# Reshaping a Nanobody Interface, One Side Chain at a Time

The starting design is a 113-residue nanobody modelled against a dinitrogenase iron-molybdenum cofactor biosynthesis domain-containing protein from Bacteroidota.

Target: MTKVAIPIEKDCLSTHFGLCSHYVVFTIEKSKVVEKVKVKPDFTAIEEFPQWLIGMGVTDVVTYKINPVLIPEFIKSKINVFVGTNQIAPDLLVADYINGKLKSNEEILNS

Starting design: DVQLVESGGGLVQPGGSLRLSCAASESISRFLIMAWYRQGPGEQRELVAVIVGEDTTDYADSVKGRFTISRDNAKNMVYLLMSNLRPEDTAVYYCNRQFNSPWGQGTQVTVSS

In silico complex, binder last:
């Protein structure tokens, strides 16, 4: 089972993980979206995100920018991270994910 | 498609040191997330070390203080410096970008007296 979390601002991918209005979590089974839920954390501390995502069974994060200190924690928890992806509607990002077309631009973490 | 080739493994005595190398077929400056994993006999593959950018690193608890991950973007290399090796460090070591990327052949490290 695959669960993809995407930070959202104004109906598109947020510029920053952790600084967004909410998250959408897509559940994917057999290359099909079977569930889409809107969630919002009740915390503000950056270090609480890994446990929050693990608790929801998240397997993948798709974001633009992210504080790089979070990435090792996600990888240790077997949460894949895509960064620097196009800032478009989350349904389009998930379609690219399902079709194997989603690509990271990790150079964004240098800026 | 980047190809990653691991090398530098071998037989070493407990307390010894090795440096593993990961050679990339293309520039790794575009791949800010690089990691080392290992798989011991009868075990699942586990994360050993991760580096994000030049200096954001983390390690499995079992290797903290003994292993150091580093990268040299000019040489398209990622390294794992292993110090104070123990028998439980015996494993095939793999370099990869993230867990969902294709695995190479790995390099065998055997720690035995």
């Amino acid at each position: 089972m695959t669960k993809v979390a995407i930070p959202i601002e104004k109906d598109c991918l947020s510029t920053h993980f952790g600084l967004c209005s909410h998250y959408v979590v897509f559940t994917i089974e057999k290359s099909k979206v079977v569930e889409k839920v809107k969630v919002k954390p009740d915390f503000t501390a950056i270090e609480e995100f890994p446990q929050w995502l693990i608790g929801m069974g998240v397997t993948d994060v798709v974001t633009y920018k992210i504080n790089p200190v979070l990435i090792p924690e996600f990888i240790k928890s077997k949460i894949n991270v895509f960064v620097g992806t196009n800032q478009i509607a989350p349904d389009l990002l998930v379609a690219d994910y399902i079709n194997g077309k989603l690509k990271s631009n990790e150079e964004i973490l240098n800026s | 498609d980047v190809q990653l080739v691991e090398s530098g493994g071998g037989l070493v005595q407990p307390g010894g040191s090795l440096r593993l190398s990961c050679a990339a077929s293309e520039s790794i400056s575009r791949f800010l997330i690089m990691a080392w994993y290992r798989q011991g006999p009868g075990e699942q593959r586990e994360l050993v070390a991760v580096i994000v950018g030049e200096d954001t690193t983390d390690y499995a608890d079992s290797v903290k203080g003994r292993f150091t991950i580093s990268r040299d973007n000019a040489k398209n290399m990622v390294y794992l410096l292993m110090s104070n090796l123990r028998p439980e460090d015996t494993a095939v070591y793999y370099c990869n970008r993230q867990f969902n990327s294709p695995w190479g052949q790995g390099t065998q490290v055997t720690v035995s007296s």

Residues are numbered sequentially along each chain, not by an antibody scheme. Every structure and binding outcome here comes from a model that predicts and rates the interface, and none is measured.

The nanobody sits across two helical stretches of the target and a strand. In CDR1, the first binding loop, Leu32 and Ile33 together cover target Ile71, Glu106, Leu109 and Asn110. In CDR2, Val50, Val52 and Asp58 gather around target Pro72, while framework Leu47 rests on target Ile75 and Lys76. CDR3 reaches target Lys78, Asn80 and Val81. Each candidate makes one replacement in the best design so far, initially this starting nanobody, and is compared with it.

## 1. Arg30→His

Binder Arg30, in CDR1, only grazes target Glu106 and Glu107. With histidine here, the candidate is about level by the score, and arginine stays. Histidine makes equally faint contact, suggesting that this position contributes little in the starting pose.

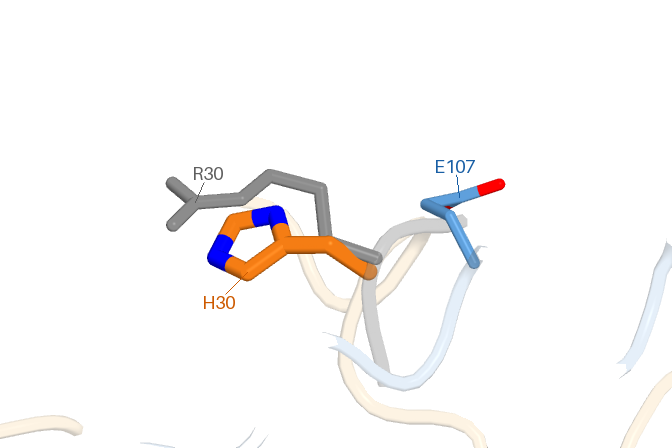
Arg30→His near target Glu107, with the old side chain gray, the new one orange and the target blue. Dashes in these pictures mark polar contacts in a single prediction; the text follows the consensus of the predictions, so the two can differ.

## 2. Phe31→Trp

Neighbouring binder Phe31 brushes target Glu106. Tryptophan proves inferior by the score and is set aside. It hardly reaches Glu106 either, and binder Leu32 loses its packing against target Asn110. The larger ring may be harder for CDR1 to accommodate, though the contacts do not establish a cause.

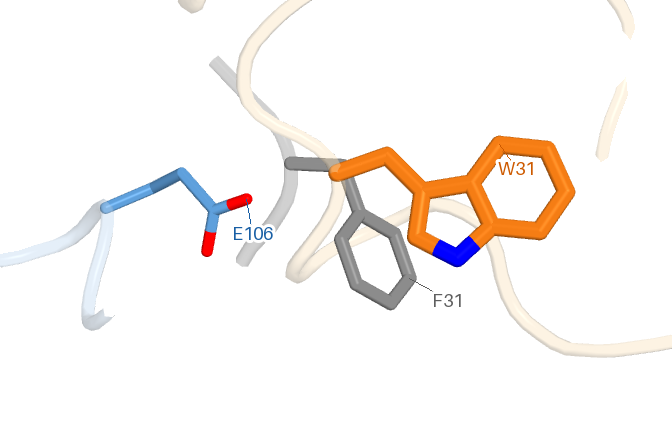
Phe31→Trp beside target Glu106.

## 3. Val52→Phe

Binder Val52 lies against target Ile71 and Pro72. Phenylalanine makes the candidate far less likely to bind, by the model, so valine remains. The nanobody can no longer be placed reliably. An aromatic ring probably needs more room than this close nonpolar contact allows.

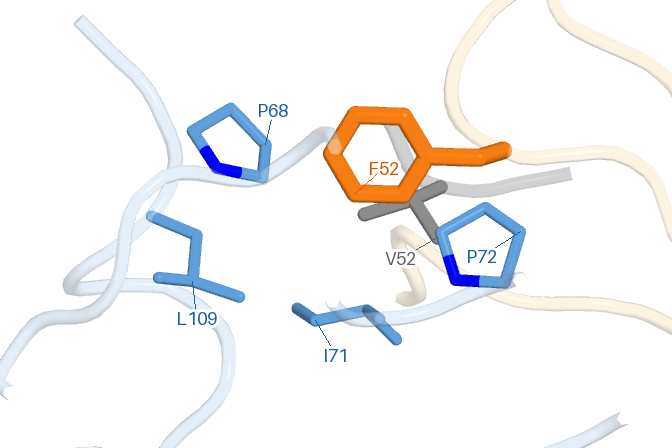
Val52→Phe among target Pro68, Ile71, Pro72 and Leu109.

## 4. Val50→Thr

Binder Val50 also rests on target Pro72, and threonine exchanges one of its methyl groups for a hydroxyl. The candidate is far inferior by the score and is discarded. No dependable pose emerges. Since the two side chains have similar shapes, the likely cost is burying a polar group without a partner.

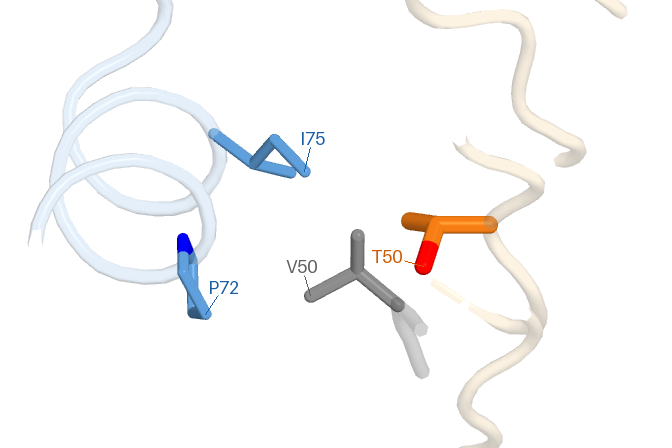
Val50→Thr with target Pro72 and Ile75.

## 5. Asp58→Lys

Binder Asp58 packs against target Pro72 and Lys76, forming a salt bridge with the lysine while lying near the like-charged target Glu73. By the model, reversing its charge with lysine makes binding far less likely, and aspartate stays. The pose becomes uncertain. The salt bridge plausibly matters more than any repulsion from Glu73.

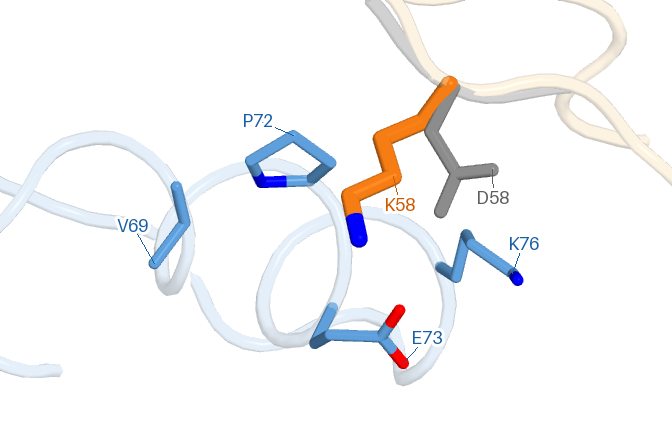
Asp58→Lys laid onto the earlier pose, with target Pro72, Glu73 and Lys76.

## 6. Gln98→Met

Binder Gln98, in CDR3, hydrogen-bonds to the backbone of target Val81. Methionine is far inferior by the score and is not kept. The model finds no convincing arrangement for the complex. Methionine has similar reach but lacks the amide, so loss of that hydrogen bond is a likely cause.

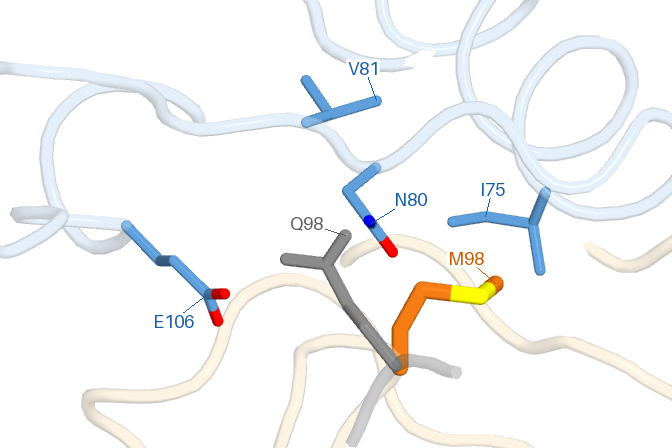
Gln98→Met laid onto the earlier pose, with target Ile75, Asn80, Val81 and Glu106.

## 7. Gln98→Leu

Here a branched hydrocarbon replaces the same binder glutamine, the partner of target Val81. The candidate is less likely to bind, by the model, and is dropped. Its placement is also unreliable, suggesting that nonpolar packing cannot stand in for the bond to the backbone.

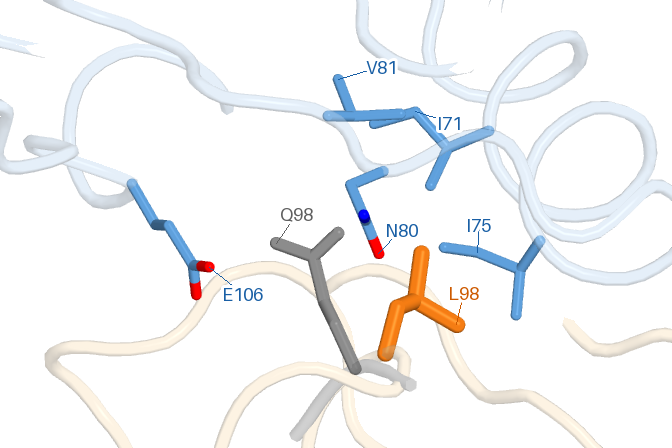
Gln98→Leu laid onto the earlier pose, with target Ile71, Ile75, Asn80 and Val81.

## 8. Gln98→Glu

Glutamate keeps the shape of binder Gln98 while presenting a carboxylate toward target Val81. By the score it is far inferior, so glutamine remains. Again the pose is unresolved. A charged carboxylate cannot donate a hydrogen bond, which points to glutamine's role as a donor, although the added charge may also hurt.

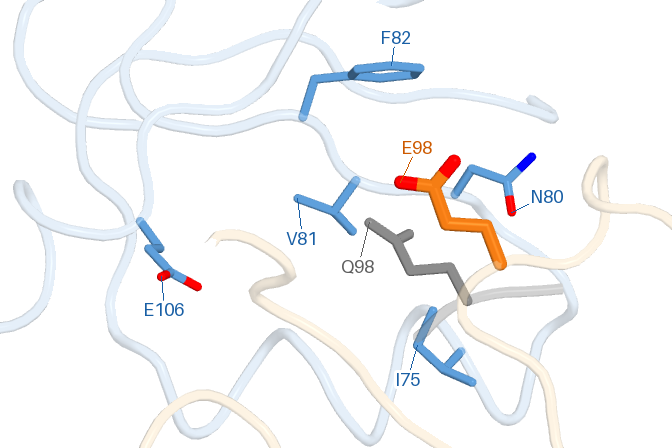
Gln98→Glu near target Asn80, Val81, Phe82 and Glu106.

## 9. Arg30→Gln

Glutamine removes the charge of binder Arg30, which skims target Glu106 and Glu107. The candidate is about as likely to bind, by the model, and is not carried forward. Gln30 does pack against Glu107, but this seemingly peripheral contact brings no clear benefit.

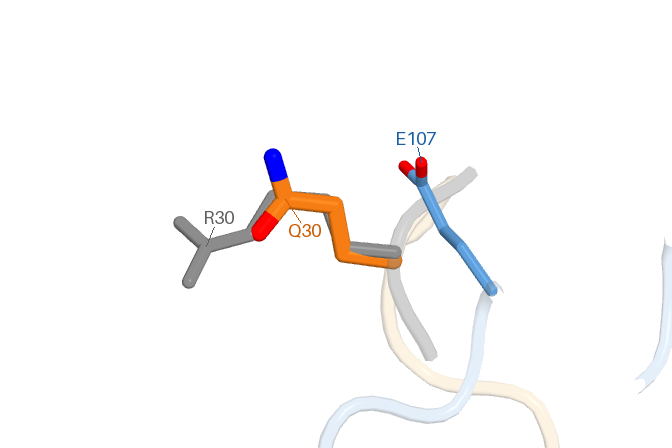
Arg30→Gln beside target Glu107.

## 10. Ile33→Val

Binder Ile33 packs against target Ile71 and Glu106, and valine is one carbon shorter. The replacement is inferior by the score, so isoleucine stays. Val33 scarcely reaches Ile71, and binder Leu32 no longer packs against target Asn110. Isoleucine's extra length probably fills space at the interface.

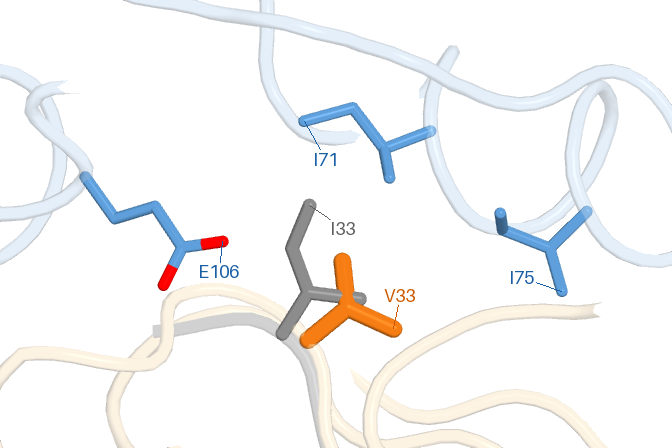
Ile33→Val with target Ile71, Ile75 and Glu106.

## 11. Val50→Leu

Leucine offers a longer nonpolar side chain where binder Val50 meets target Pro72. Binding becomes less likely, by the model, and valine is retained. There is no trustworthy pose to inspect. Together with the threonine result, this suggests that the site needs both valine's compact shape and its nonpolar surface.

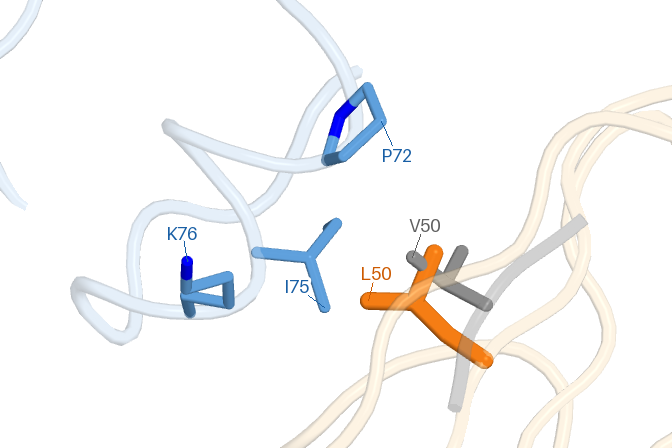
Val50→Leu near target Pro72, Ile75 and Lys76.

## 12. Asp58→Tyr

Tyrosine puts a neutral ring in place of binder Asp58, the salt-bridge partner of target Lys76. This candidate is far inferior by the score and is rejected. It cannot be positioned with confidence. Both replacements at this position remove negative charge and add bulk, so either change could be responsible.

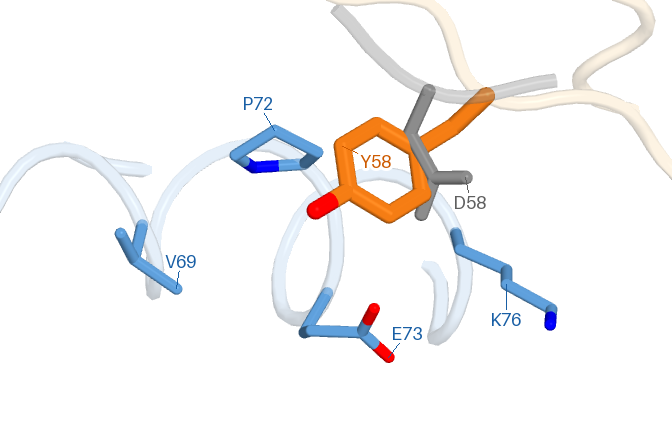
Asp58→Tyr with target Val69, Pro72, Glu73 and Lys76.

## 13. Leu32→His

Binder Leu32 lies against target Leu109 and Asn110, and its backbone hydrogen-bonds to target Glu106. Histidine is roughly equivalent by the score, leaving leucine in place. His32 keeps those contacts and adds a hydrogen bond to Asn110. That bond may only repay the cost of taking both polar groups out of water.

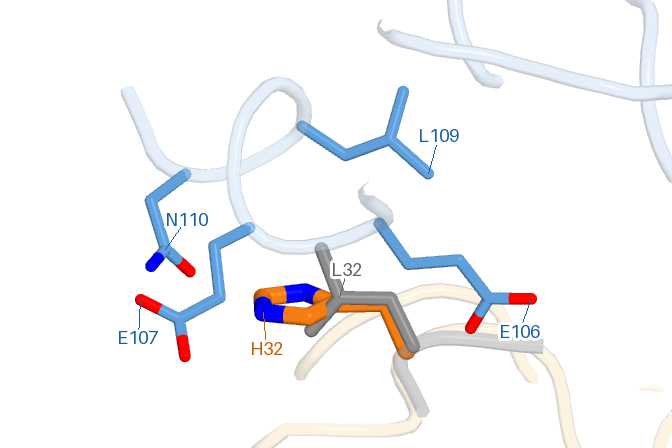
Leu32→His among target Glu106, Glu107, Leu109 and Asn110.

## 14. Ser101→Glu

Binder Ser101, in CDR3, has no consistent contact with the target. With glutamate, the candidate is less likely to bind, by the model, and serine stays. The pose becomes doubtful, which the contacts do not explain. An indirect effect on the loop's shape or charge is possible.

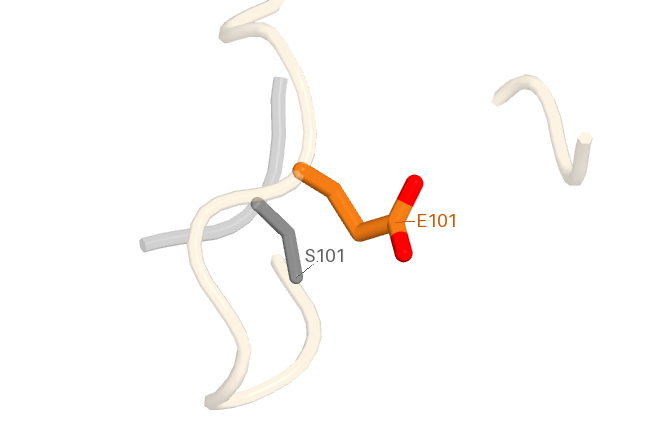
Ser101→Glu, with no target residue close enough to be drawn.

## 15. Phe31→Leu

Leucine replaces the ring of binder Phe31, which lightly touches target Glu106. The candidate is superior by the score and becomes the best design so far. Leu31 still only brushes Glu106, but binder Arg30 now packs against target Glu107. Binder Leu32 loses its packing against target Asn110, as it does with tryptophan, so that loss cannot explain their opposite outcomes. A smaller residue at position 31 may let CDR1 settle more favorably.

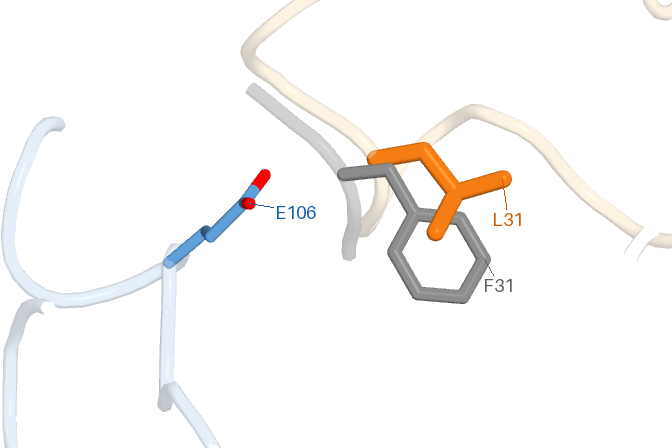
Phe31→Leu beside target Glu106.

## 16. Ile33→Lys

In the Leu31 design, binder Ile33 contacts target Ile71, Glu106 and Leu109, and its backbone hydrogen-bonds to Glu106. Lysine leaves the candidate far less likely to bind, by the model, and is not adopted. No reliable pose remains. Burying a charge among nonpolar residues probably costs more than pairing with Glu106 could return.

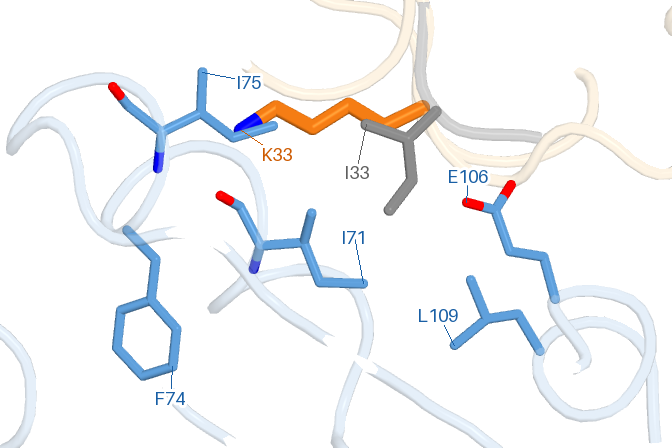
Ile33→Lys laid onto the earlier pose, with target Ile71, Ile75, Glu106 and Leu109.

## 17. Phe99→Arg

Binder Phe99, in CDR3, leans on target Lys78. Arginine is superior by the score and joins Leu31 in the best design so far. Arg99 keeps the Lys78 contact and adds a hydrogen bond to the backbone of target Ile75. Its long stem can pack while its tip donates the bond, which apparently outweighs having a like charge nearby.

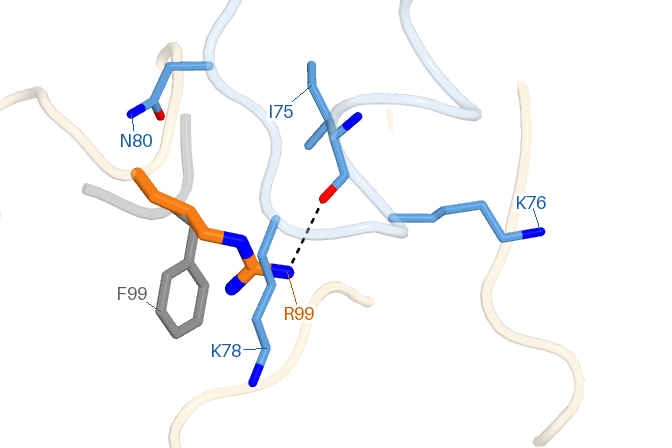
Phe99→Arg with target Ile75, Lys76, Lys78 and Asn80.

## 18. Thr56→Ile

Binder Thr56, in CDR2, rests on target Pro72 in the best design so far. With isoleucine, the candidate is more likely to bind, by the model, and the replacement is kept. Ile56 spans both target Pro68 and Pro72. A larger hydrocarbon side chain probably suits these nonpolar rings better than one bearing a hydroxyl.

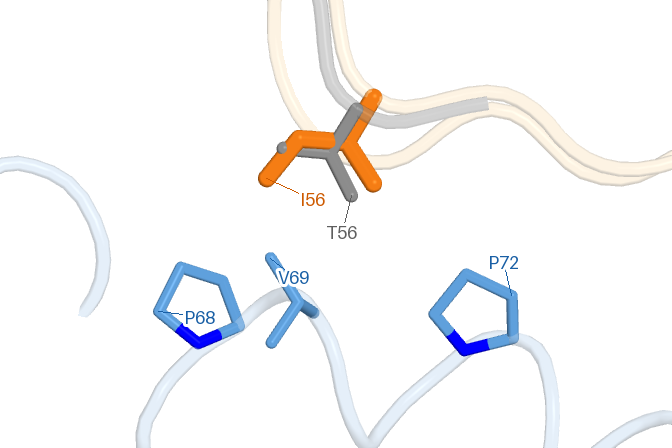
Thr56→Ile near target Pro68, Val69 and Pro72.

## The final design and what the target wants

The overall best design is Phe31→Leu/Thr56→Ile/Phe99→Arg. It is far superior to the start by the score, and its interface is predicted with confidence. It also shows salt bridges from binder Arg30 to target Glu107 and from binder Arg97 to target Glu106, neither traceable to a single replacement.

Final design: DVQLVESGGGLVQPGGSLRLSCAASESISRLLIMAWYRQGPGEQRELVAVIVGEDITDYADSVKGRFTISRDNAKNMVYLLMSNLRPEDTAVYYCNRQRNSPWGQGTQVTVSS

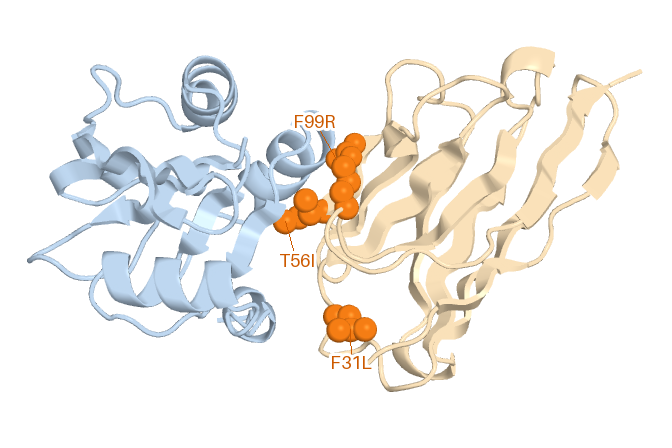
The final complex, with the target pale blue, the binder pale orange and the side chains of Phe31→Leu/Thr56→Ile/Phe99→Arg as orange spheres.

The predictions favor closely fitted aliphatic side chains over target Pro68, Ile71, Pro72 and Leu109: isoleucine at binder positions 33 and 56, and valine at 50 and 52. Around this patch they favor specific polar partners, with binder Asp58 pairing with target Lys76, and binder Gln98 and Arg99 bonding to the target backbone at Val81 and Ile75. In CDR1, the backbone at positions 32 and 33 engages target Glu106, and leucine is preferred to either aromatic residue tried at 31. Binder positions 30 and 32 tolerate the replacements tried in the starting design, without gain. Binder Leu47, Arg97 and Asn100 also make contacts, but their importance is untested.

The predictions disfavor extra bulk at binder positions 31, 50 and 52, a hydroxyl at 50, a shorter or positively charged side chain at 33, and glutamate at 101. They also weigh heavily against giving up the small acidic side chain at 58 or the amide at 98.